User: What is the target, and where does the binder sit on it?

Reply: The target is a bacterial protein containing a polymerase beta nucleotidyltransferase domain. The site spans a helix and a neighbouring strand, with hydrophobic side chains bordered by charged ones.

User: Here is the target sequence: MILRDKDKQVLTLLFSSINSPIEVIAYGSRVNNTAHEGSDLDLVIRTKNHEPISLSIYSNLVEKIRQSNIPFLVELRDWNTLPTSFHKQIEKNCTIIYSNIN

And here is the starting design, a 68-residue helical minibinder: SLLELLDRLQRRSPRHAIYLGRRIIANGPSARPVLERLLDALRDSLGGDPSDREEREELARDIRRALQ

How are its variants compared?

Reply: Each trial mutates the best design so far, called the template, and is compared with it. All structures and outcomes are computed predictions, and none has been confirmed by experiment.

User: What happens on changing the binder's histidine 16 to proline?

Reply: Predicted binding is reduced. His16, on the binder's second helix, lies against target Val62, Glu75 and Leu76 and hydrogen bonds to the Leu76 backbone. The variant cannot be placed reliably, probably because proline cannot donate that bond and also strains the helix.

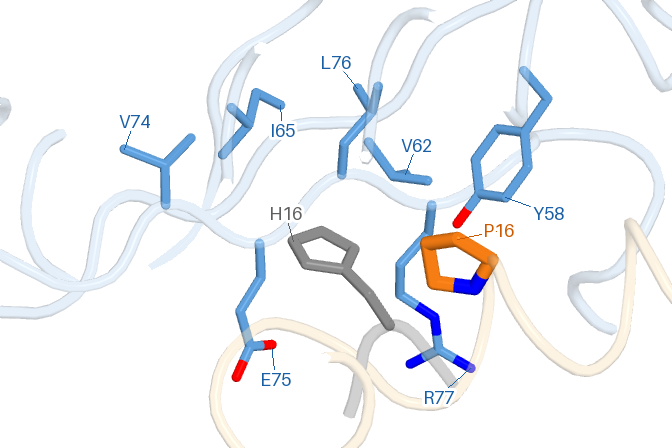
Histidine 16 to proline is overlaid on the template's pose near target Val62, Glu75 and Leu76, with the old side chain gray, the new one orange and target residues blue. Each close-up shows one of several predicted models, with close polar atoms joined by dashes; the text goes by what most predictions agree on, which may be fewer bonds.

User: How about tyrosine 19 to glutamate with glutamate 55 to glutamine?

Reply: The pair is expected to hurt. Binder Tyr19 hydrogen bonds to target Glu75 and rests on target Arg77, which forms a salt bridge with binder Glu55. The variant's pose is uncertain. Putting an acid near Glu75 and removing the salt bridge could each contribute.

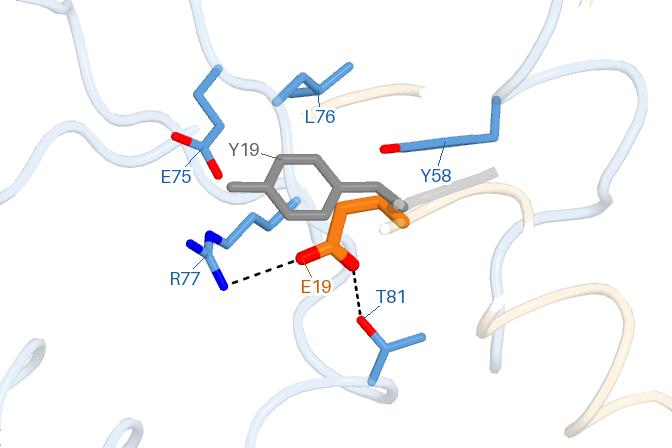
Tyrosine 19 to glutamate is shown with target Glu75 and Arg77.

User: And tyrosine 19 to proline?

Reply: The modelled interface deteriorates. The ring that meets target Glu75 and Arg77 is gone, and no dependable pose emerges. Proline also lacks the backbone hydrogen a helix needs, so it may distort this part of the binder.

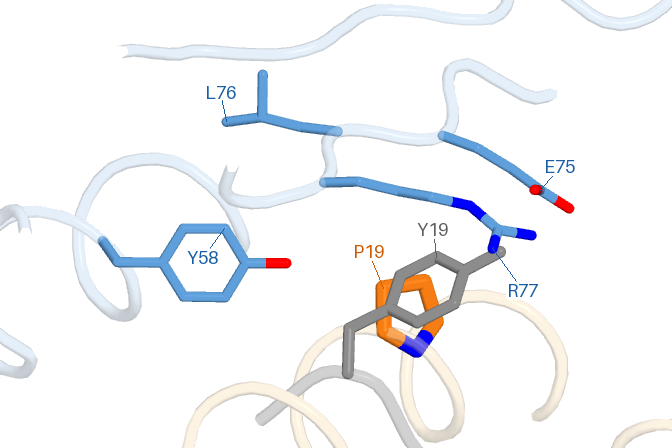
Tyrosine 19 to proline appears beside target Glu75, Leu76 and Arg77.

User: What about histidine 16 to tyrosine plus leucine 20 to phenylalanine?

Reply: This is a predicted loss. In the template, binder His16 reaches the target strand while binder Leu20 leans on target Tyr58. The variant has no clear placement. Two larger rings may crowd this space, though neither mutation can be singled out.

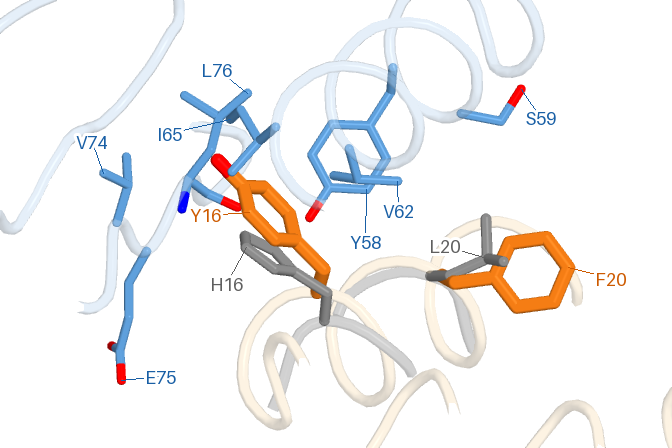
Histidine 16 to tyrosine and leucine 20 to phenylalanine are overlaid on the template's pose near target Tyr58, Val62 and Leu76.

User: What does tyrosine 19 to valine do?

Reply: It is predicted to impair binding, so the starting design remains the template. The binder's position becomes doubtful. Valine is probably too short to replace tyrosine against target Glu75 and Arg77, and its branched shape is less suited to a helix.

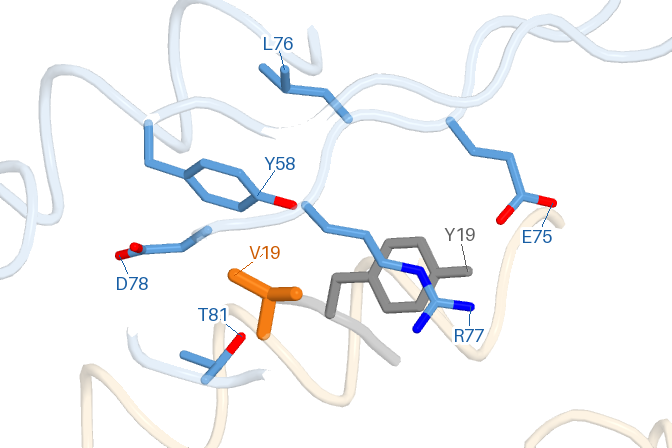
Tyrosine 19 to valine is drawn with target Glu75, Arg77 and Asp78.

User: And histidine 16 to glutamine?

Reply: The modelled interface improves greatly, and this variant becomes the template. Binder Gln16 keeps histidine's contact with target Val62 and its hydrogen bond to the Leu76 backbone, gives up packing against Glu75 and Leu76, and adds a hydrogen bond to target Tyr58. A flexible amide can both donate and accept hydrogen bonds, which plausibly lets it link the target's helix and strand. Elsewhere, binder Leu5 reaches target Val62, and binder Tyr19 trades its hydrogen bond to target Glu75 for packing.

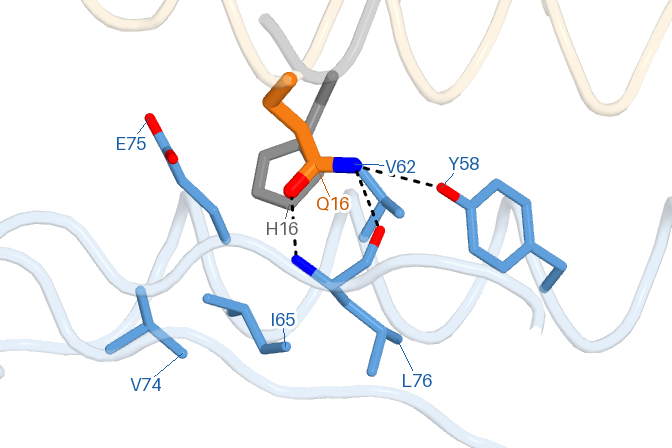
Histidine 16 to glutamine is shown among target Tyr58, Val62 and Leu76.

User: How does tyrosine 19 to arginine fare?

Reply: It brings a large predicted loss. The template's tyrosine lies across target Glu75 and Arg77, whereas the variant finds no convincing pose. Arginine might pair with Glu75, but it removes the ring and could repel Arg77.

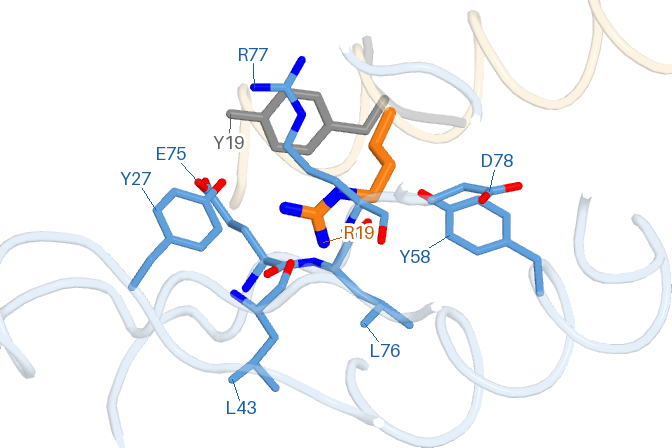
Tyrosine 19 to arginine is overlaid on the template's pose near target Glu75, Arg77 and Asp78.

User: What about arginine 15 to tyrosine with tyrosine 19 to glutamine?

Reply: Predicted binding is sharply reduced. Binder Arg15 has a salt bridge to target Glu75; Tyr15 instead lies against target Glu75 and Arg77 and hydrogen bonds to the latter. Binder Gln19 still touches Arg77 but loses Glu75. The new contacts apparently fail to make up for what is removed, though the two effects cannot be separated.

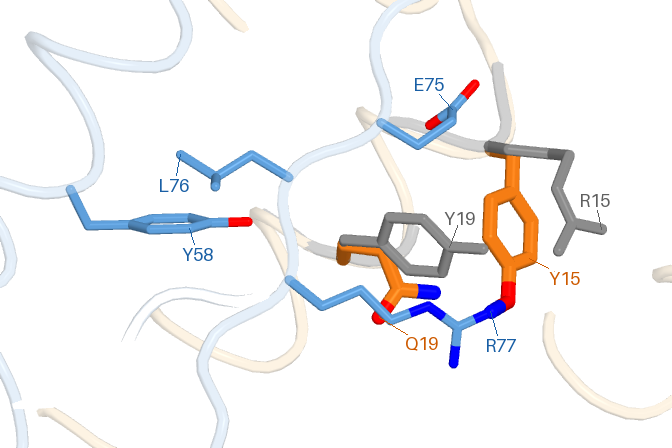
Arginine 15 to tyrosine and tyrosine 19 to glutamine appear with target Glu75 and Arg77.

User: And arginine 15 to methionine?

Reply: That is a predicted gain, and Met15 joins the template. The salt bridge to target Glu75 disappears, and methionine only grazes that residue. Binder Leu9 picks up target Arg66, while binder Leu5 loses target Val62. These contacts do not clearly explain the gain, but they suggest that the salt bridge is dispensable.

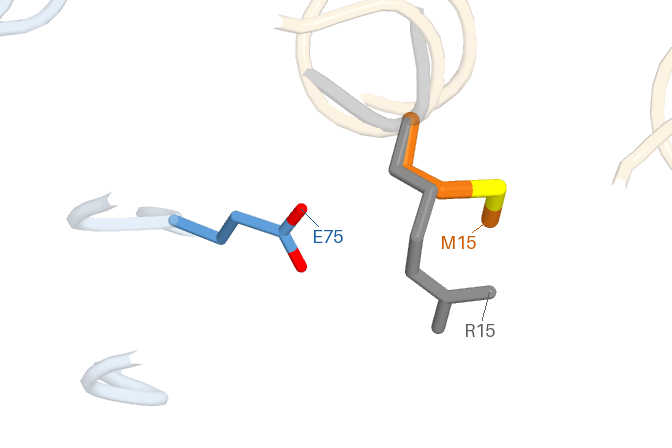
Arginine 15 to methionine is shown beside target Glu75.

User: What comes of leucine 2 to methionine and leucine 9 to phenylalanine?

Reply: Together they are expected to hurt badly. On the binder's first helix, Leu2 covers target Leu55, and Leu9 meets target Val62 and Arg66. With both replaced, the complex is not reliably modelled. The new side chains remain hydrophobic, so shape is the likelier problem, at either position or both.

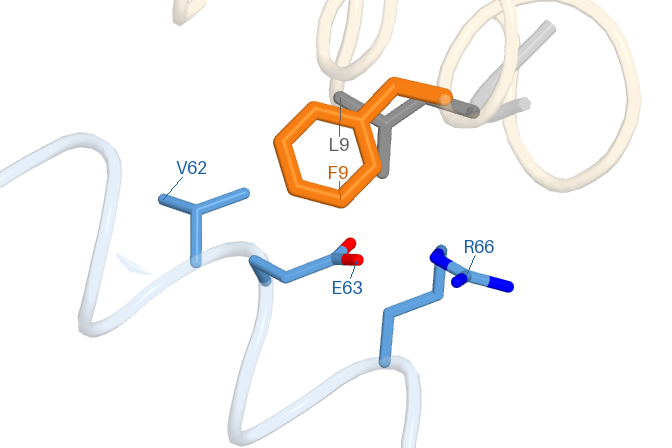
Leucine 9 to phenylalanine is overlaid on the template's pose near target Val62, Glu63 and Arg66.

User: How about asparagine 27 to glutamate with alanine 41 to arginine?

Reply: Predicted binding is improved, and both mutations enter the template. Binder residue 27 touches target Leu55 before and after, while residue 41, on the binder's third helix, has no consistent target contact in either form. The contacts leave the result unexplained. Helix stability or charge distribution might matter, but neither mutation can take the credit alone.

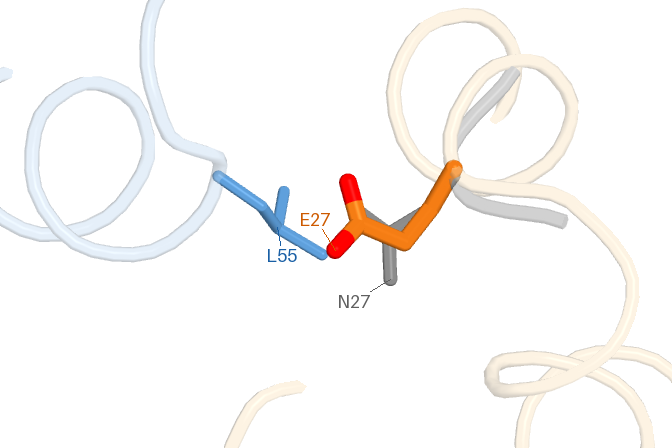
Asparagine 27 to glutamate is drawn next to target Leu55.

User: What does arginine 12 to lysine do?

Reply: Predicted binding is essentially unchanged, so the template keeps Arg12. From this binder loop, either side chain only brushes target Leu73. A swap that preserves charge at such a light contact probably disturbs little.

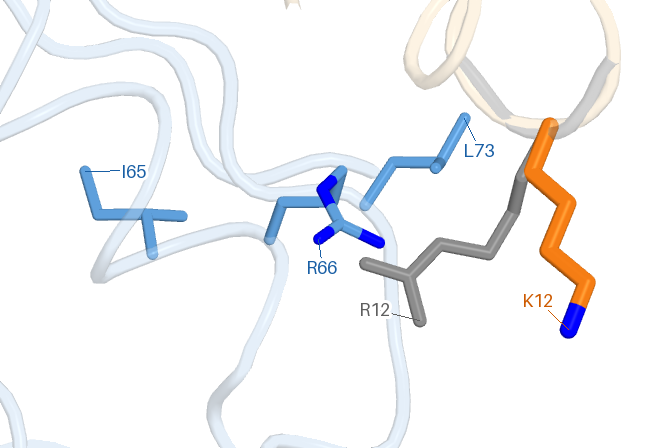
Arginine 12 to lysine is shown with target Ile65, Arg66 and Leu73.

User: And arginine 8 to lysine?

Reply: The modelled interface holds about level, and Arg8 stays. Binder Lys8 loses arginine's salt bridge to target Glu63 but still lies against the similarly charged target Arg66, while binder Leu5 regains target Val62. Either the salt bridge contributes little or the added packing offsets its loss.

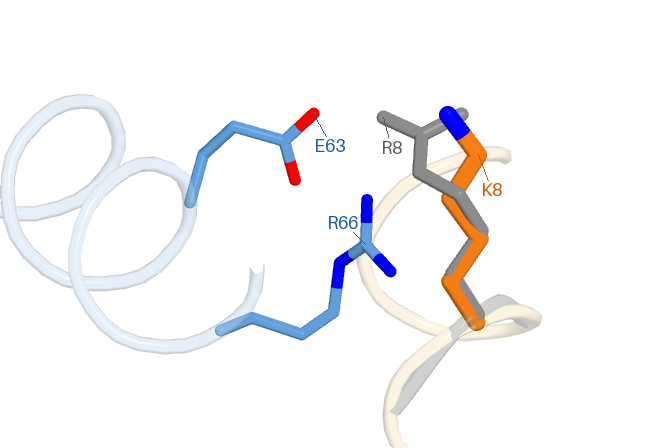
Arginine 8 to lysine appears beside target Glu63 and Arg66.

User: What does tyrosine 19 to arginine do on the present template?

Reply: It is again predicted to impair binding severely. The tyrosine's packing against target Glu75 and Arg77 gives way to an unresolved pose. The binder now lacks Arg15, so repulsion from that neighbour is unlikely to be the main cause. Losing the ring better fits all the replacements so far.

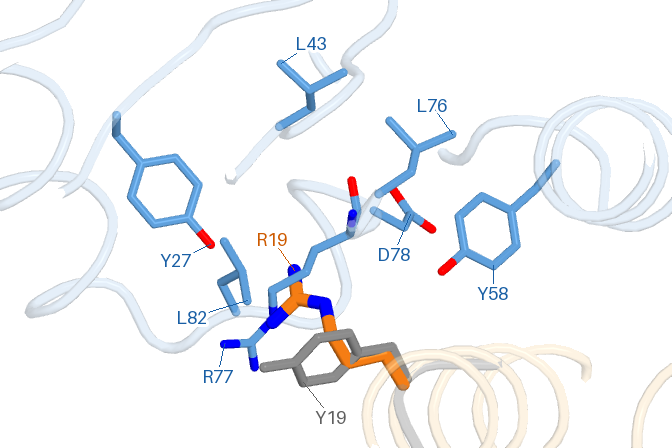
Tyrosine 19 to arginine is overlaid on the template's pose near target Tyr58, Arg77 and Asp78.

User: How about glutamine 16 to valine?

Reply: The predicted loss is large. Valine cannot form glutamine's side-chain hydrogen bonds to target Tyr58 and the Leu76 backbone, and the binder has no trustworthy placement. Hydrophobic character near target Val62 seems insufficient without a polar group of suitable reach.

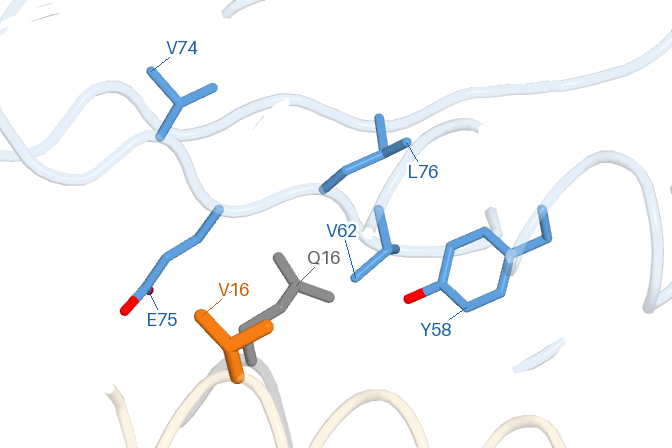
Glutamine 16 to valine is overlaid on the template's pose among target Tyr58, Val62 and Leu76.

User: And leucine 9 to tyrosine?

Reply: The modelled interface deteriorates greatly. Binder Leu9 fits against target Val62 and Arg66, but the variant's docking is uncertain. A long, rigid ring may not fit there, and its hydroxyl could be buried without a partner.

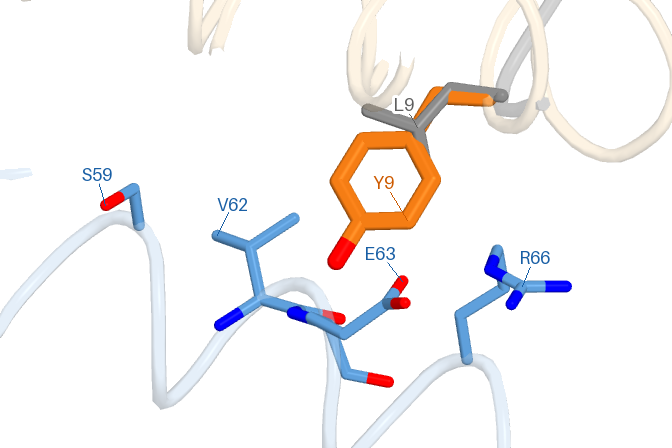
Leucine 9 to tyrosine is overlaid on the template's pose near target Ser59, Val62 and Arg66.

User: What about leucine 9 to phenylalanine alone?

Reply: It is expected to hurt, though less than tyrosine. Binder Phe9 retains both target partners, Val62 and Arg66, so no lost contact explains the result. The comparison suggests that a ring fits less well than leucine and that a hydroxyl adds a further cost.

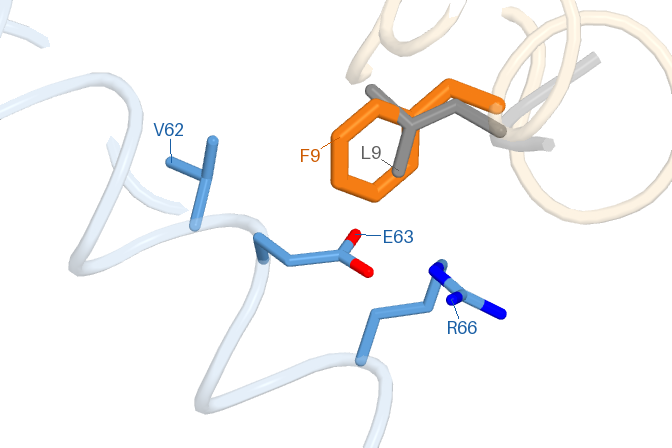
Leucine 9 to phenylalanine is shown with target Val62, Glu63 and Arg66.

User: What happens with tyrosine 19 to phenylalanine plus arginine 23 to glutamate?

Reply: Predicted binding is greatly reduced. Binder Arg23 forms a salt bridge with target Asp78, hydrogen bonds to the target's Ile53 backbone, and lies against Leu55, Tyr58, Asp78 and Thr81. Glu23 has no lasting contact. Binder Phe19 leaves target Glu75 and Arg77 and merely skims Pro83, while binder Leu2 and Leu9 lose target Leu55 and Arg66 respectively. Repulsion from Asp78 plausibly displaces the binder, but this trial isolates neither mutation.

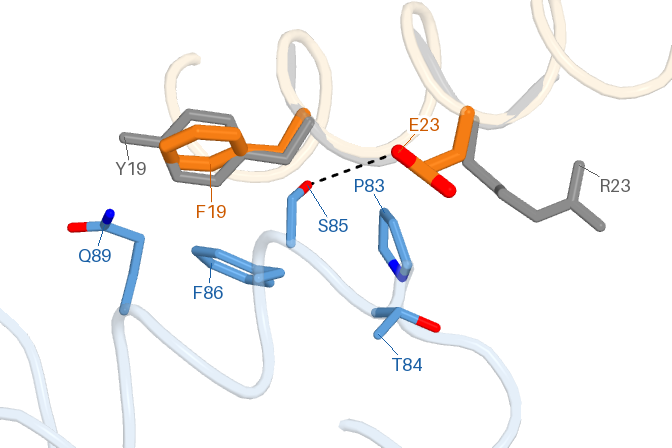
Arginine 23 to glutamate and tyrosine 19 to phenylalanine are shown with the template overlaid on the new pose, near target Pro83, Thr84 and Phe86.

User: And isoleucine 24 to tryptophan?

Reply: This gives a large predicted loss. Binder Ile24 sits against target Leu55, and with tryptophan no credible pose is found. Binder residues 2, 23 and 27 also surround that leucine, probably leaving too little room for a double ring.

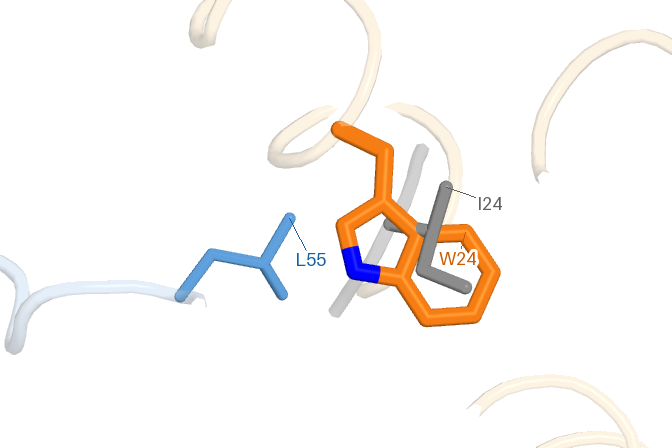
Isoleucine 24 to tryptophan is drawn beside target Leu55.

User: Which design ranks best overall?

Reply: The best carries histidine 16 to glutamine, arginine 15 to methionine, asparagine 27 to glutamate and alanine 41 to arginine. Its predicted binding is greatly improved over the start, and its interface is modelled with confidence.

Its sequence is: SLLELLDRLQRRSPMQAIYLGRRIIAEGPSARPVLERLLDRLRDSLGGDPSDREEREELARDIRRALQ

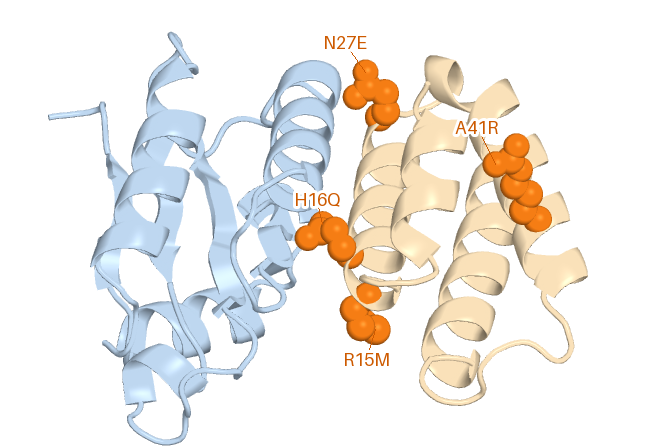
The whole final complex shows the target in pale blue and the binder in pale orange, with side chains that differ from the start as orange spheres.

User: What does this target want from a binder?

Reply: The predictions favor an interface centred on the binder's second helix. Position 16 does best with glutamine, whose amide reaches target Tyr58 and the Leu76 backbone. Position 19 favors tyrosine across target Glu75 and Arg77. Binder Arg23 supplies a long, positive side chain by target Asp78, although its importance is inferred from its contacts and a paired mutation.

Around these, the predictions favor medium-sized aliphatic side chains: binder Leu2 and Ile24 on target Leu55, binder Leu9 on target Val62, and binder Leu20 on target Tyr58. The edges look more tolerant, accepting lysine at binder position 8 or 12. Methionine is preferred to arginine at 15, and Glu27 and Arg41 are favored as a pair.

The predictions argue against proline in the second helix, valine at 16, giving up the ring at 19, bulky aromatics at 9 or 24, and probably a negative charge at 23.